Substitutions in a Minibinder for a Rhabditida Nuclear Receptor Domain

A methionine on a target helix sits where a hydrophobic strip meets a cluster of charged side chains. It belongs to a Rhabditida protein containing a nuclear receptor ligand-binding domain (NR LBD), which we approach with a 79-residue minibinder. All structures and binding effects here are computed, and only experiments could confirm them.

Target sequence: MHTFFDSKLFEDNNACQKTNRAMAITEGVTVGWLPRSLQERRRDAVAAGKALSFSLSGLTPVMAAMIDYVMKPFRQLNISTTEFAALQAIMFFDPDTEGIDSASQRNVAAEQKKLLTALHRHIQKNYKSPMADERYANILLRIPTIRVSILNSVT

Starting binder: SRRRLRRRGRQLLRRLVERLVEDVEDDDERRRLVDSALDRFDREFGDDDDDEFDPEDEEDAAAIIMEILFETYPDVFFN

Predicted starting complex, target first:
Amino acid sequence: MHTFFDSKLFEDNNACQKTNRAMAITEGVTVGWLPRSLQERRRDAVAAGKALSFSLSGLTPVMAAMIDYVMKPFRQLNISTTEFAALQAIMFFDPDTEGIDSASQRNVAAEQKKLLTALHRHIQKNYKSPMADERYANILLRIPTIRVSILNSVT
Amino acid sequence: SRRRLRRRGRQLLRRLVERLVEDVEDDDERRRLVDSALDRFDREFGDDDDDEFDPEDEEDAAAIIMEILFETYPDVFFN
Repeated sequence: MHTFFDSKLFEDNNACQKTNRAMAITEGVTVGWLPRSLQERRRDAVAAGKALSFSLSGLTPVMAAMIDYVMKPFRQLNISTTEFAALQAIMFFDPDTEGIDSASQRNVAAEQKKLLTALHRHIQKNYKSPMADERYANILLRIPTIRVSILNSVT
Repeated sequence: SRRRLRRRGRQLLRRLVERLVEDVEDDDERRRLVDSALDRFDREFGDDDDDEFDPEDEEDAAAIIMEILFETYPDVFFN
């Protein structure tokens, strides 16, 4: 099982490792969020026997949404690599994913709950109440905004 | 025309980079980041204003713009 919460790797303050960490977070944000949306569009086009096509007008809403609802909010939150990795995992383990059976839905929900609890505990180690609870809520509130923004930008 | 497409792509890239770097307080640094992105677009897409329009050219421009935006992001947000 690959663990998303090896925080020791993400907390290293070495200048070289800090630079590599910053590059990894940026790449994860842009690649993990944008390619998934584009990968879904590519799969649908291939399944329908159509060539994948990008236009400048189709790119504009996607990139504006990525800047406004992903990149800037993460900068404003000063999101850490551990918080970001947890958020990505929580969004990946979505029990409301269309087309999964009830047993799979329960298993996915159980994994997501573990990730939610782990993120909360991690934030509590680094922030005092009530700031810890506020930060936890603010990070999780990005989830519906990101999903709606990306969906609207590709329709 | 390819010249018109290059102008459209450059304009779009400028707007997106300006949006991305709007919180940078130093006016000179903001200008440098925008100018650097536009210079890279000109190198990658090319300044050849061939009159022949190719739909693949629009896809190339979009791909170049996406690549530039991803590389500009680390310079602004994760020092």

Each variant is built from, and compared with, the best design so far, called the incumbent. Residues belong to the binder unless marked as the target's.

1. Problem: Would Ala62→Ser + Phe77→Gln bind better or worse than the starting design? Solution: Better, by prediction, and it becomes the incumbent. In helix 3, Ser62 hydrogen-bonds to the backbone of target Phe54, where alanine only packed, while Gln77 gives up phenylalanine's contact with target Arg75. This pair alone cannot tell us which substitution helps.

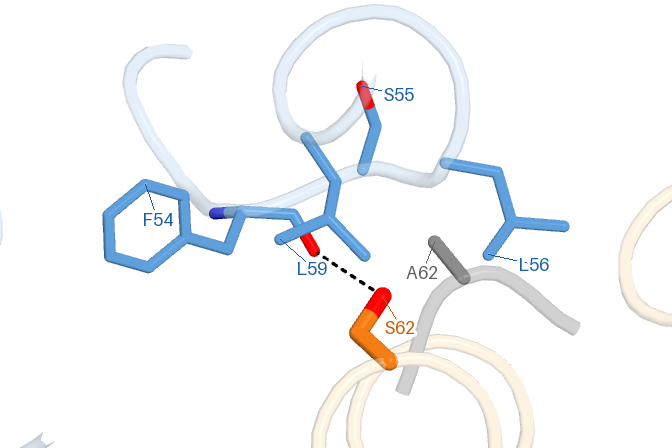
Ala62→Ser, with the old side chain gray, the new orange, and target Phe54, Ser55, Leu56 and Leu59 blue. In every panel, a dashed line is a polar contact in that particular model; the description keeps to bonds found in a majority of the models.

2. Problem: Does Glu67→Val + Glu71→Phe bind more poorly, as a colleague thinks? Solution: Yes, far more poorly in the prediction, so we discard it. Neither helix 3 glutamate steadily touches the target, and the variant cannot be placed reliably. Perhaps making exposed positions hydrophobic disfavors the binding arrangement.

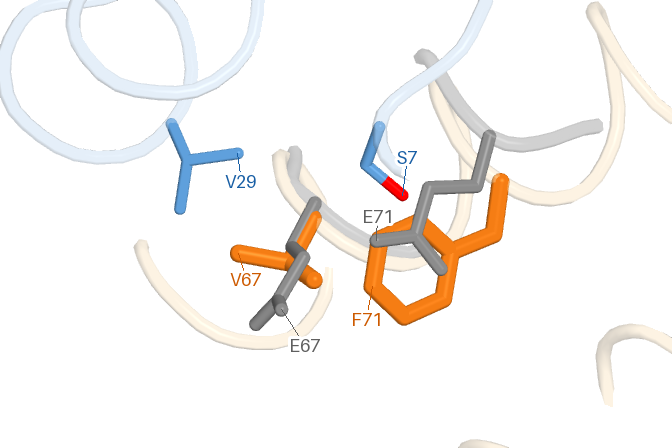
Glu67→Val + Glu71→Phe, overlaid on the earlier pose, with target Ser7 and Val29.

3. Problem: Can you tell me whether Leu69→Val improves affinity? Solution: Yes, predicted affinity improves, and we keep it. Both side chains rest against target Met63. The smaller one may let helix 3 settle differently, since Asp23 gains a salt bridge to target Arg75 and Gln77 a hydrogen bond to the backbone of target Ile79.

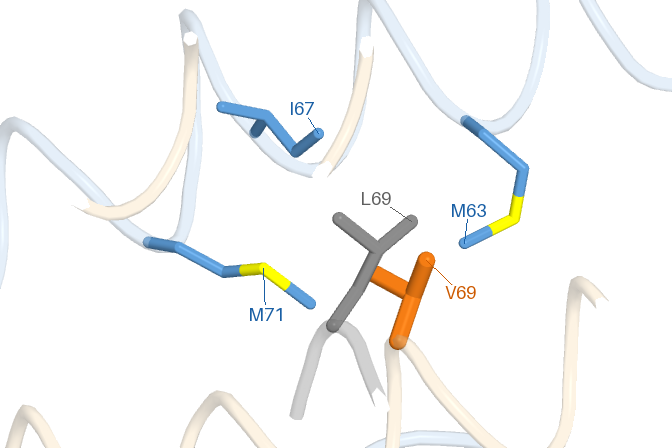
Leu69→Val with target Met63, Ile67 and Met71.

4. Problem: Does Ala63→Glu make a weaker binder? Solution: No, modelled binding is essentially unchanged, and the incumbent stays. Neither residue at this helix 3 position holds a target contact, so the added charge presumably faces water.

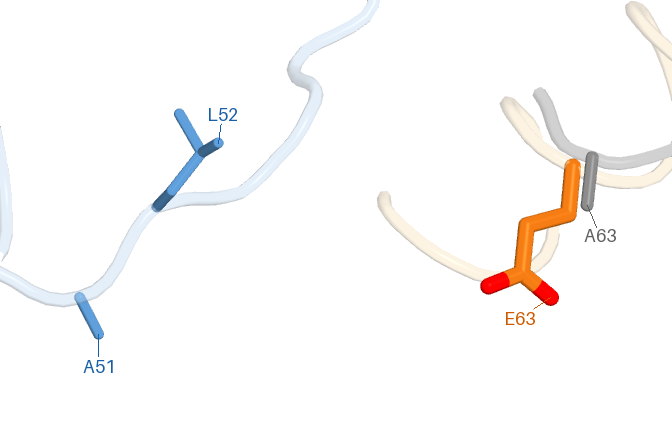
Ala63→Glu with target Ala51 and Leu52.

5. Problem: Does Ala61→Val + Ala63→Glu cost us any binding? Solution: No, computed binding holds, but neither is adopted. In helix 3, valine only grazes target Leu56, as alanine did, and Glu63 again finds no partner.

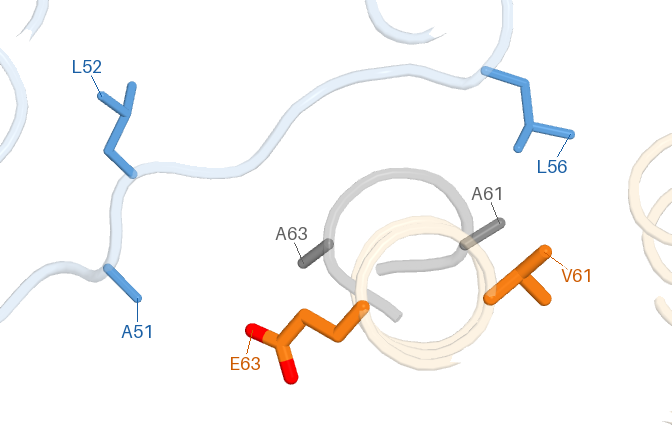
Ala61→Val + Ala63→Glu with target Ala51, Leu52 and Leu56.

6. Problem: Would Pro74→Arg bind better or worse than the incumbent? Solution: Better, by prediction, and it is carried forward. Neither residue steadily contacts the target, but Val69 now reaches target Ile67 and Met71. Proline cannot donate a backbone hydrogen bond, so replacing it may regularize helix 3.

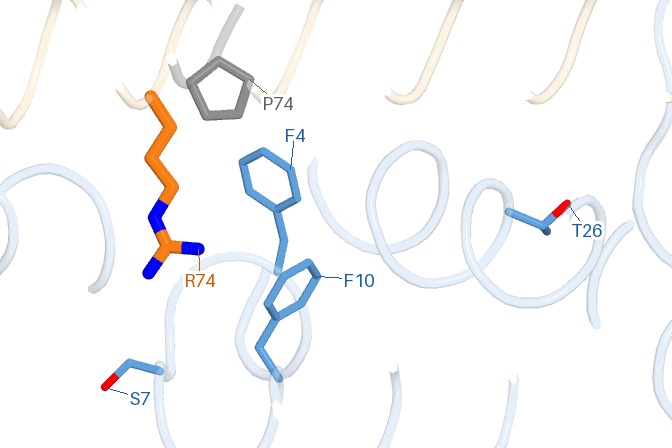
Pro74→Arg with target Phe4, Ser7, Phe10 and Thr26.

7. Problem: Is it true that Leu20→Lys + Asp23→Leu binds more poorly? Solution: Yes, predicted binding is far poorer, and we reject it. Leu20 in helix 1 lay against target Ile67 and Met71, while loop residue Asp23 paired with target Arg75. No reliable pose emerges, plausibly because charge now meets a hydrophobic patch, and a hydrophobic group meets charge.

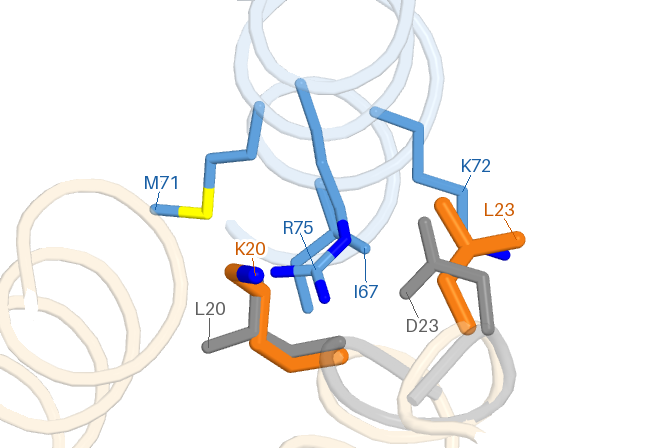
Leu20→Lys + Asp23→Leu with target Ile67, Met71, Lys72 and Arg75.

8. Problem: Could you say whether Leu16→Val improves affinity? Solution: No, predicted affinity drops, so leucine stays. In helix 1, valine retains target Met63 but misses target Ile67, and Arg19 loses its backbone hydrogen bond with target Lys72. Shorter reach may contribute, though the contacts do not settle the cause.

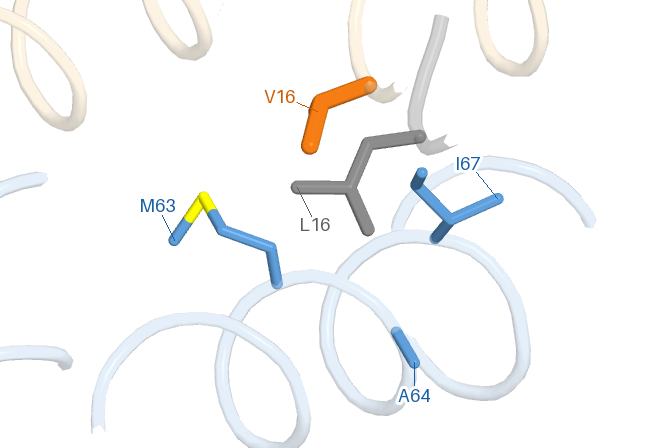
Leu16→Val with target Met63, Ala64 and Ile67.

9. Problem: Does Leu16→Tyr weaken the binder? Solution: No, computed binding is about the same, and the incumbent stands. Tyrosine preserves packing against target Met63 and Ile67 and hydrogen-bonds to target Thr60. Leu12 loses that threonine, so gains and losses may cancel.

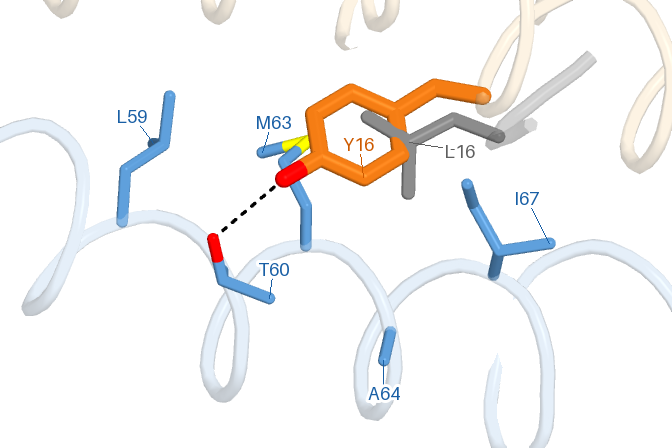
Leu16→Tyr with target Thr60, Met63 and Ile67.

10. Problem: Does Ser62→Ala cost us anything? Solution: No, predicted binding holds, though we retain serine. Alanine still leans on target Phe54 without the hydrogen bond. That bond therefore seems dispensable here, hinting that Phe77→Gln mattered more in the first variant.

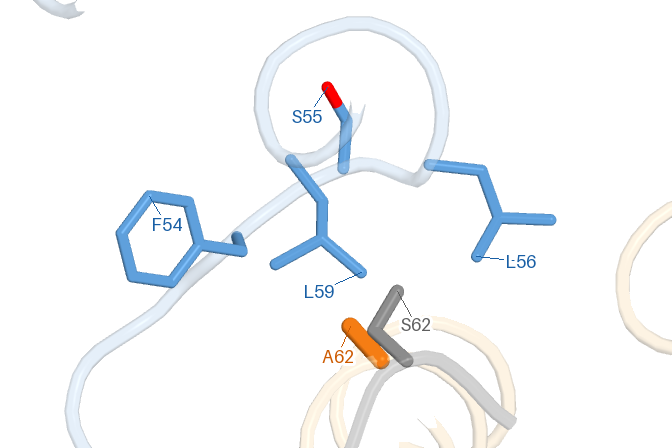
Ser62→Ala with target Phe54, Ser55, Leu56 and Leu59.

11. Problem: Would Phe70→Tyr bind better or worse? Solution: Neither, by prediction, so phenylalanine remains. From helix 3, it touches target Val29, Met63, Met66 and Met71, whereas the more polar tyrosine keeps only the valine. The contacts do not explain this tolerance.

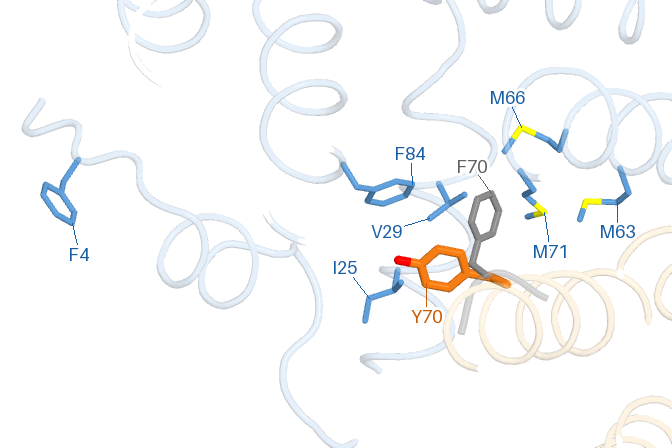
Phe70→Tyr with target Val29, Met63, Met66 and Met71.

12. Problem: Does Asp23→Gly + Phe70→Ala bind more poorly, as a colleague suspects? Solution: No, modelled binding is comparable, and the incumbent stays. Gly23 forfeits the salt bridge to target Arg75, and Ala70 touches only target Thr26 and Val29. New packing elsewhere, including Phe78 against target Ile79, may compensate.

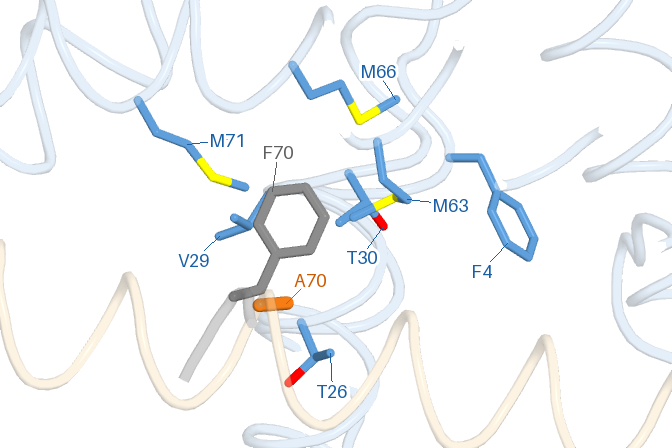
Phe70→Ala with target Thr26, Val29, Met63, Met66 and Met71.

13. Problem: Can you tell me whether Leu16→Asp + Tyr73→Phe improves affinity? Solution: Yes, predicted affinity improves, and both join the incumbent. Asp16 keeps target Ile67 but loses target Met63. In helix 3, Phe73 adds target Phe74 and Arg75 to tyrosine's contacts with target Met71 and Phe84. Shedding the hydroxyl may suit this largely hydrophobic pocket and outweigh any cost at position 16, but neither substitution is tested alone.

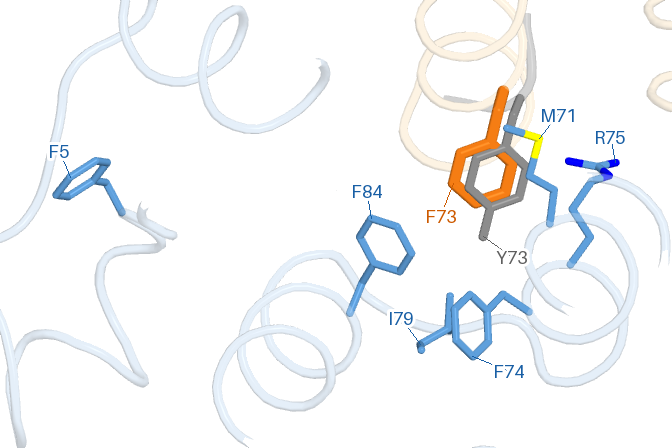
Tyr73→Phe with target Met71, Phe74, Arg75 and Phe84.

14. Problem: Does Arg19→Lys + Glu56→Leu make a weaker binder? Solution: No, expected binding is much the same, and neither is kept. Lys19 in helix 1 loses the backbone hydrogen bond with target Lys72 but preserves the salt bridge to target Asp68 and packing against target Ile67. Position 56, in helix 3, has no steady partner either way.

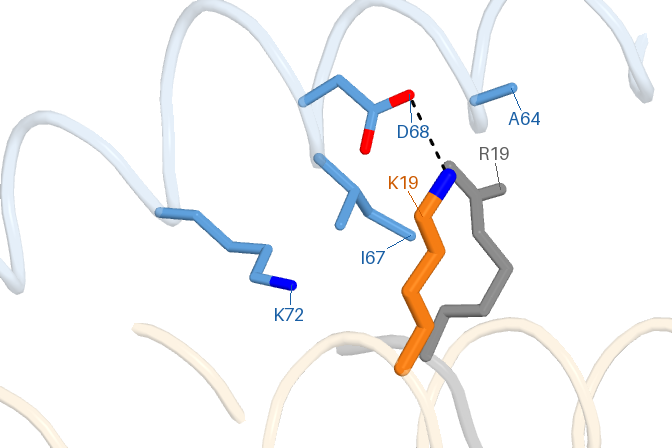
Arg19→Lys with target Ile67, Asp68 and Lys72.

15. Problem: Does Arg8→Lys + Arg15→Val cost us binding? Solution: No, computed binding holds, leaving the incumbent in place. Lys8 merely brushes target Leu56, where arginine packed, and Val15 drops a faint contact with target Thr60. Both helix 1 positions appear peripheral.

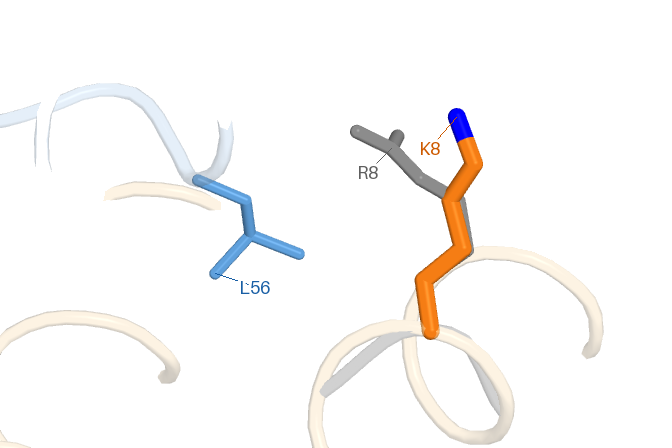
Arg8→Lys with target Leu56, the old binder overlaid on the new pose.

16. Problem: Would Phe73→Gln bind better or worse? Solution: Far worse, by prediction, so phenylalanine stays. Glutamine touches target Met71 and hydrogen-bonds to its backbone, but loses target Phe74, Arg75 and Phe84 as the binder shifts. One polar bond seems a poor exchange for an aromatic ring.

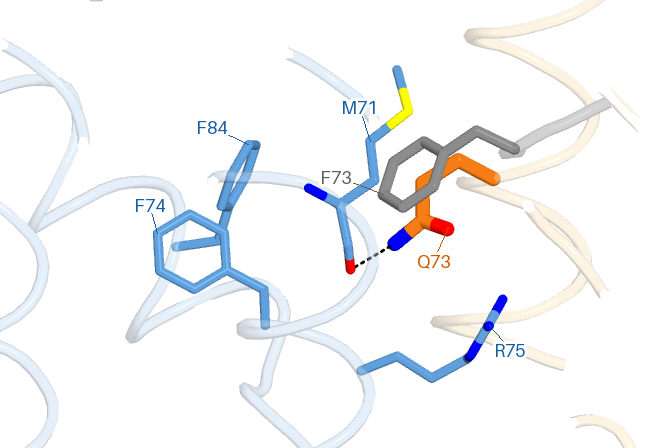
Phe73→Gln with target Met71, Phe74, Arg75 and Phe84.

17. Problem: Is it true that Glu71→Asp binds more poorly? Solution: No, predicted binding is comparable, and glutamate remains. This shortens a helix 3 side chain while conserving its charge, and neither version steadily engages the target.

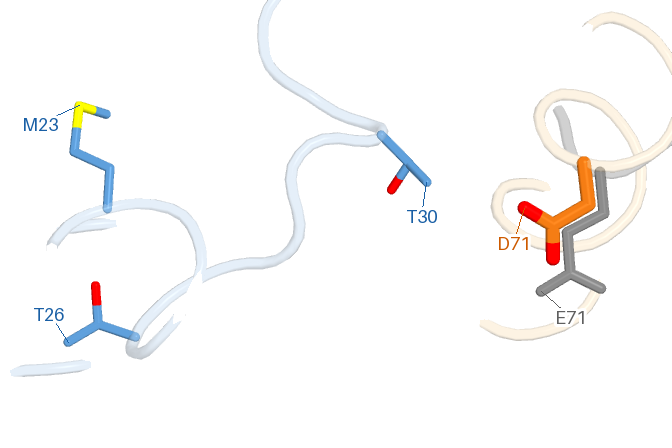
Glu71→Asp with target Met23, Thr26 and Thr30.

18. Problem: Could you say whether Glu58→Lys improves affinity? Solution: No, computed affinity drops, and we discard it. Glu58 in helix 3 lies against target Ser55 and hydrogen-bonds to the backbone of target Leu56. Lysine only skims target Ala51 and the binder moves, perhaps because lysine cannot accept that hydrogen bond.

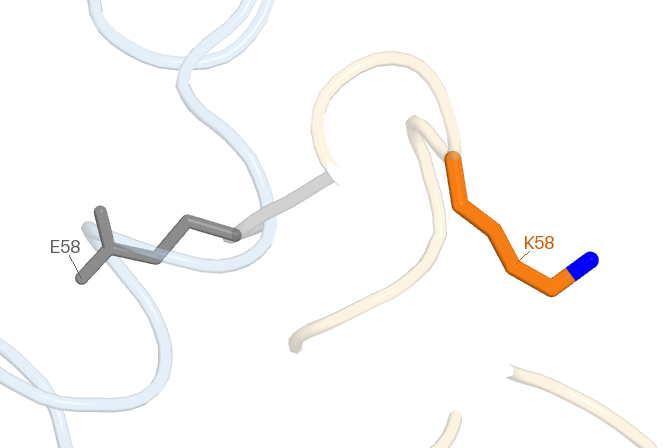
Glu58→Lys, the old binder overlaid on the new pose, with no target residue near enough to draw.

19. Problem: Does Ala61→Tyr weaken the binder? Solution: No, modelled binding is essentially unchanged, and alanine stays. Despite its bulk, tyrosine also only grazes target Leu56. Elsewhere, Glu44 gains a salt bridge to target Arg21 while Phe70 loses target Thr30, among changes that may offset one another.

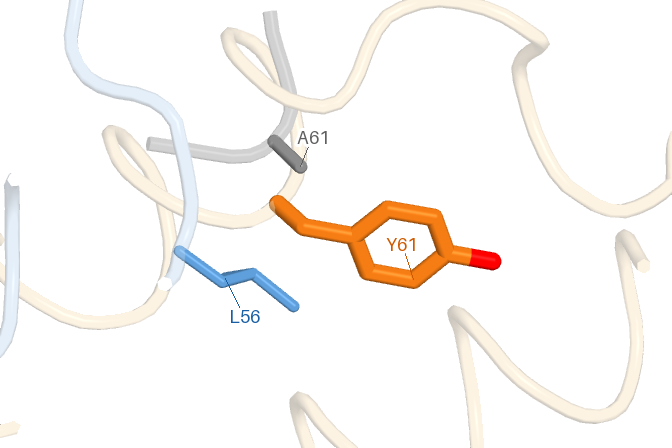
Ala61→Tyr with target Leu56.

The best design overall carries Leu16→Asp + Ala62→Ser + Leu69→Val + Tyr73→Phe + Pro74→Arg + Phe77→Gln. It is predicted to bind far better than the start, with a confidently modelled interface.

Final binder: SRRRLRRRGRQLLRRDVERLVEDVEDDDERRRLVDSALDRFDREFGDDDDDEFDPEDEEDASAIIMEIVFETFRDVQFN

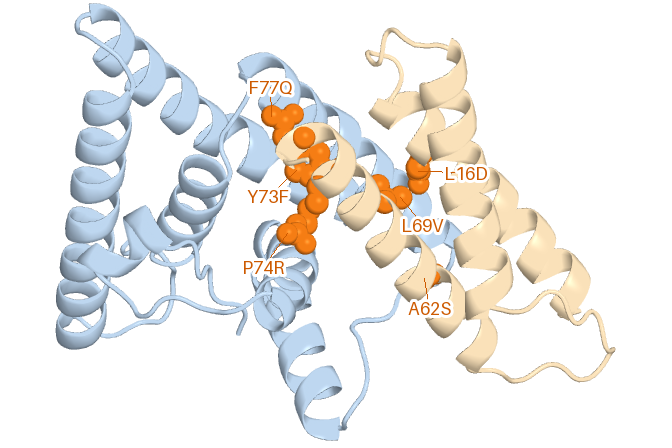
The final complex, with the target pale blue, the binder pale orange, and side chains that differ from the start as orange spheres.

What, then, does this target want? The predictions favor a hydrophobic face on helix 3, with Phe73 among target Met71, Phe74 and Phe84, and compact Val69 against target Met63, Ile67 and Met71. They also favor a hydrogen-bond acceptor at position 58 for the backbone of target Leu56, and arginine over proline at 74. In the final model, Gln77 hydrogen-bonds to target Arg75, Asn78 and Ile79, while helix 1 offers hydrophobic Leu20 to target Met71 and a positive charge at 19 to target Asp68.

Positions 61, 62, 63 and 70 appear tolerant, and position 16 follows no simple size rule. The predictions disfavor glutamine at 73, lysine at 58 and valine at 16, along with two paired changes: lysine at 20 with leucine at 23, and hydrophobic replacements for both Glu67 and Glu71.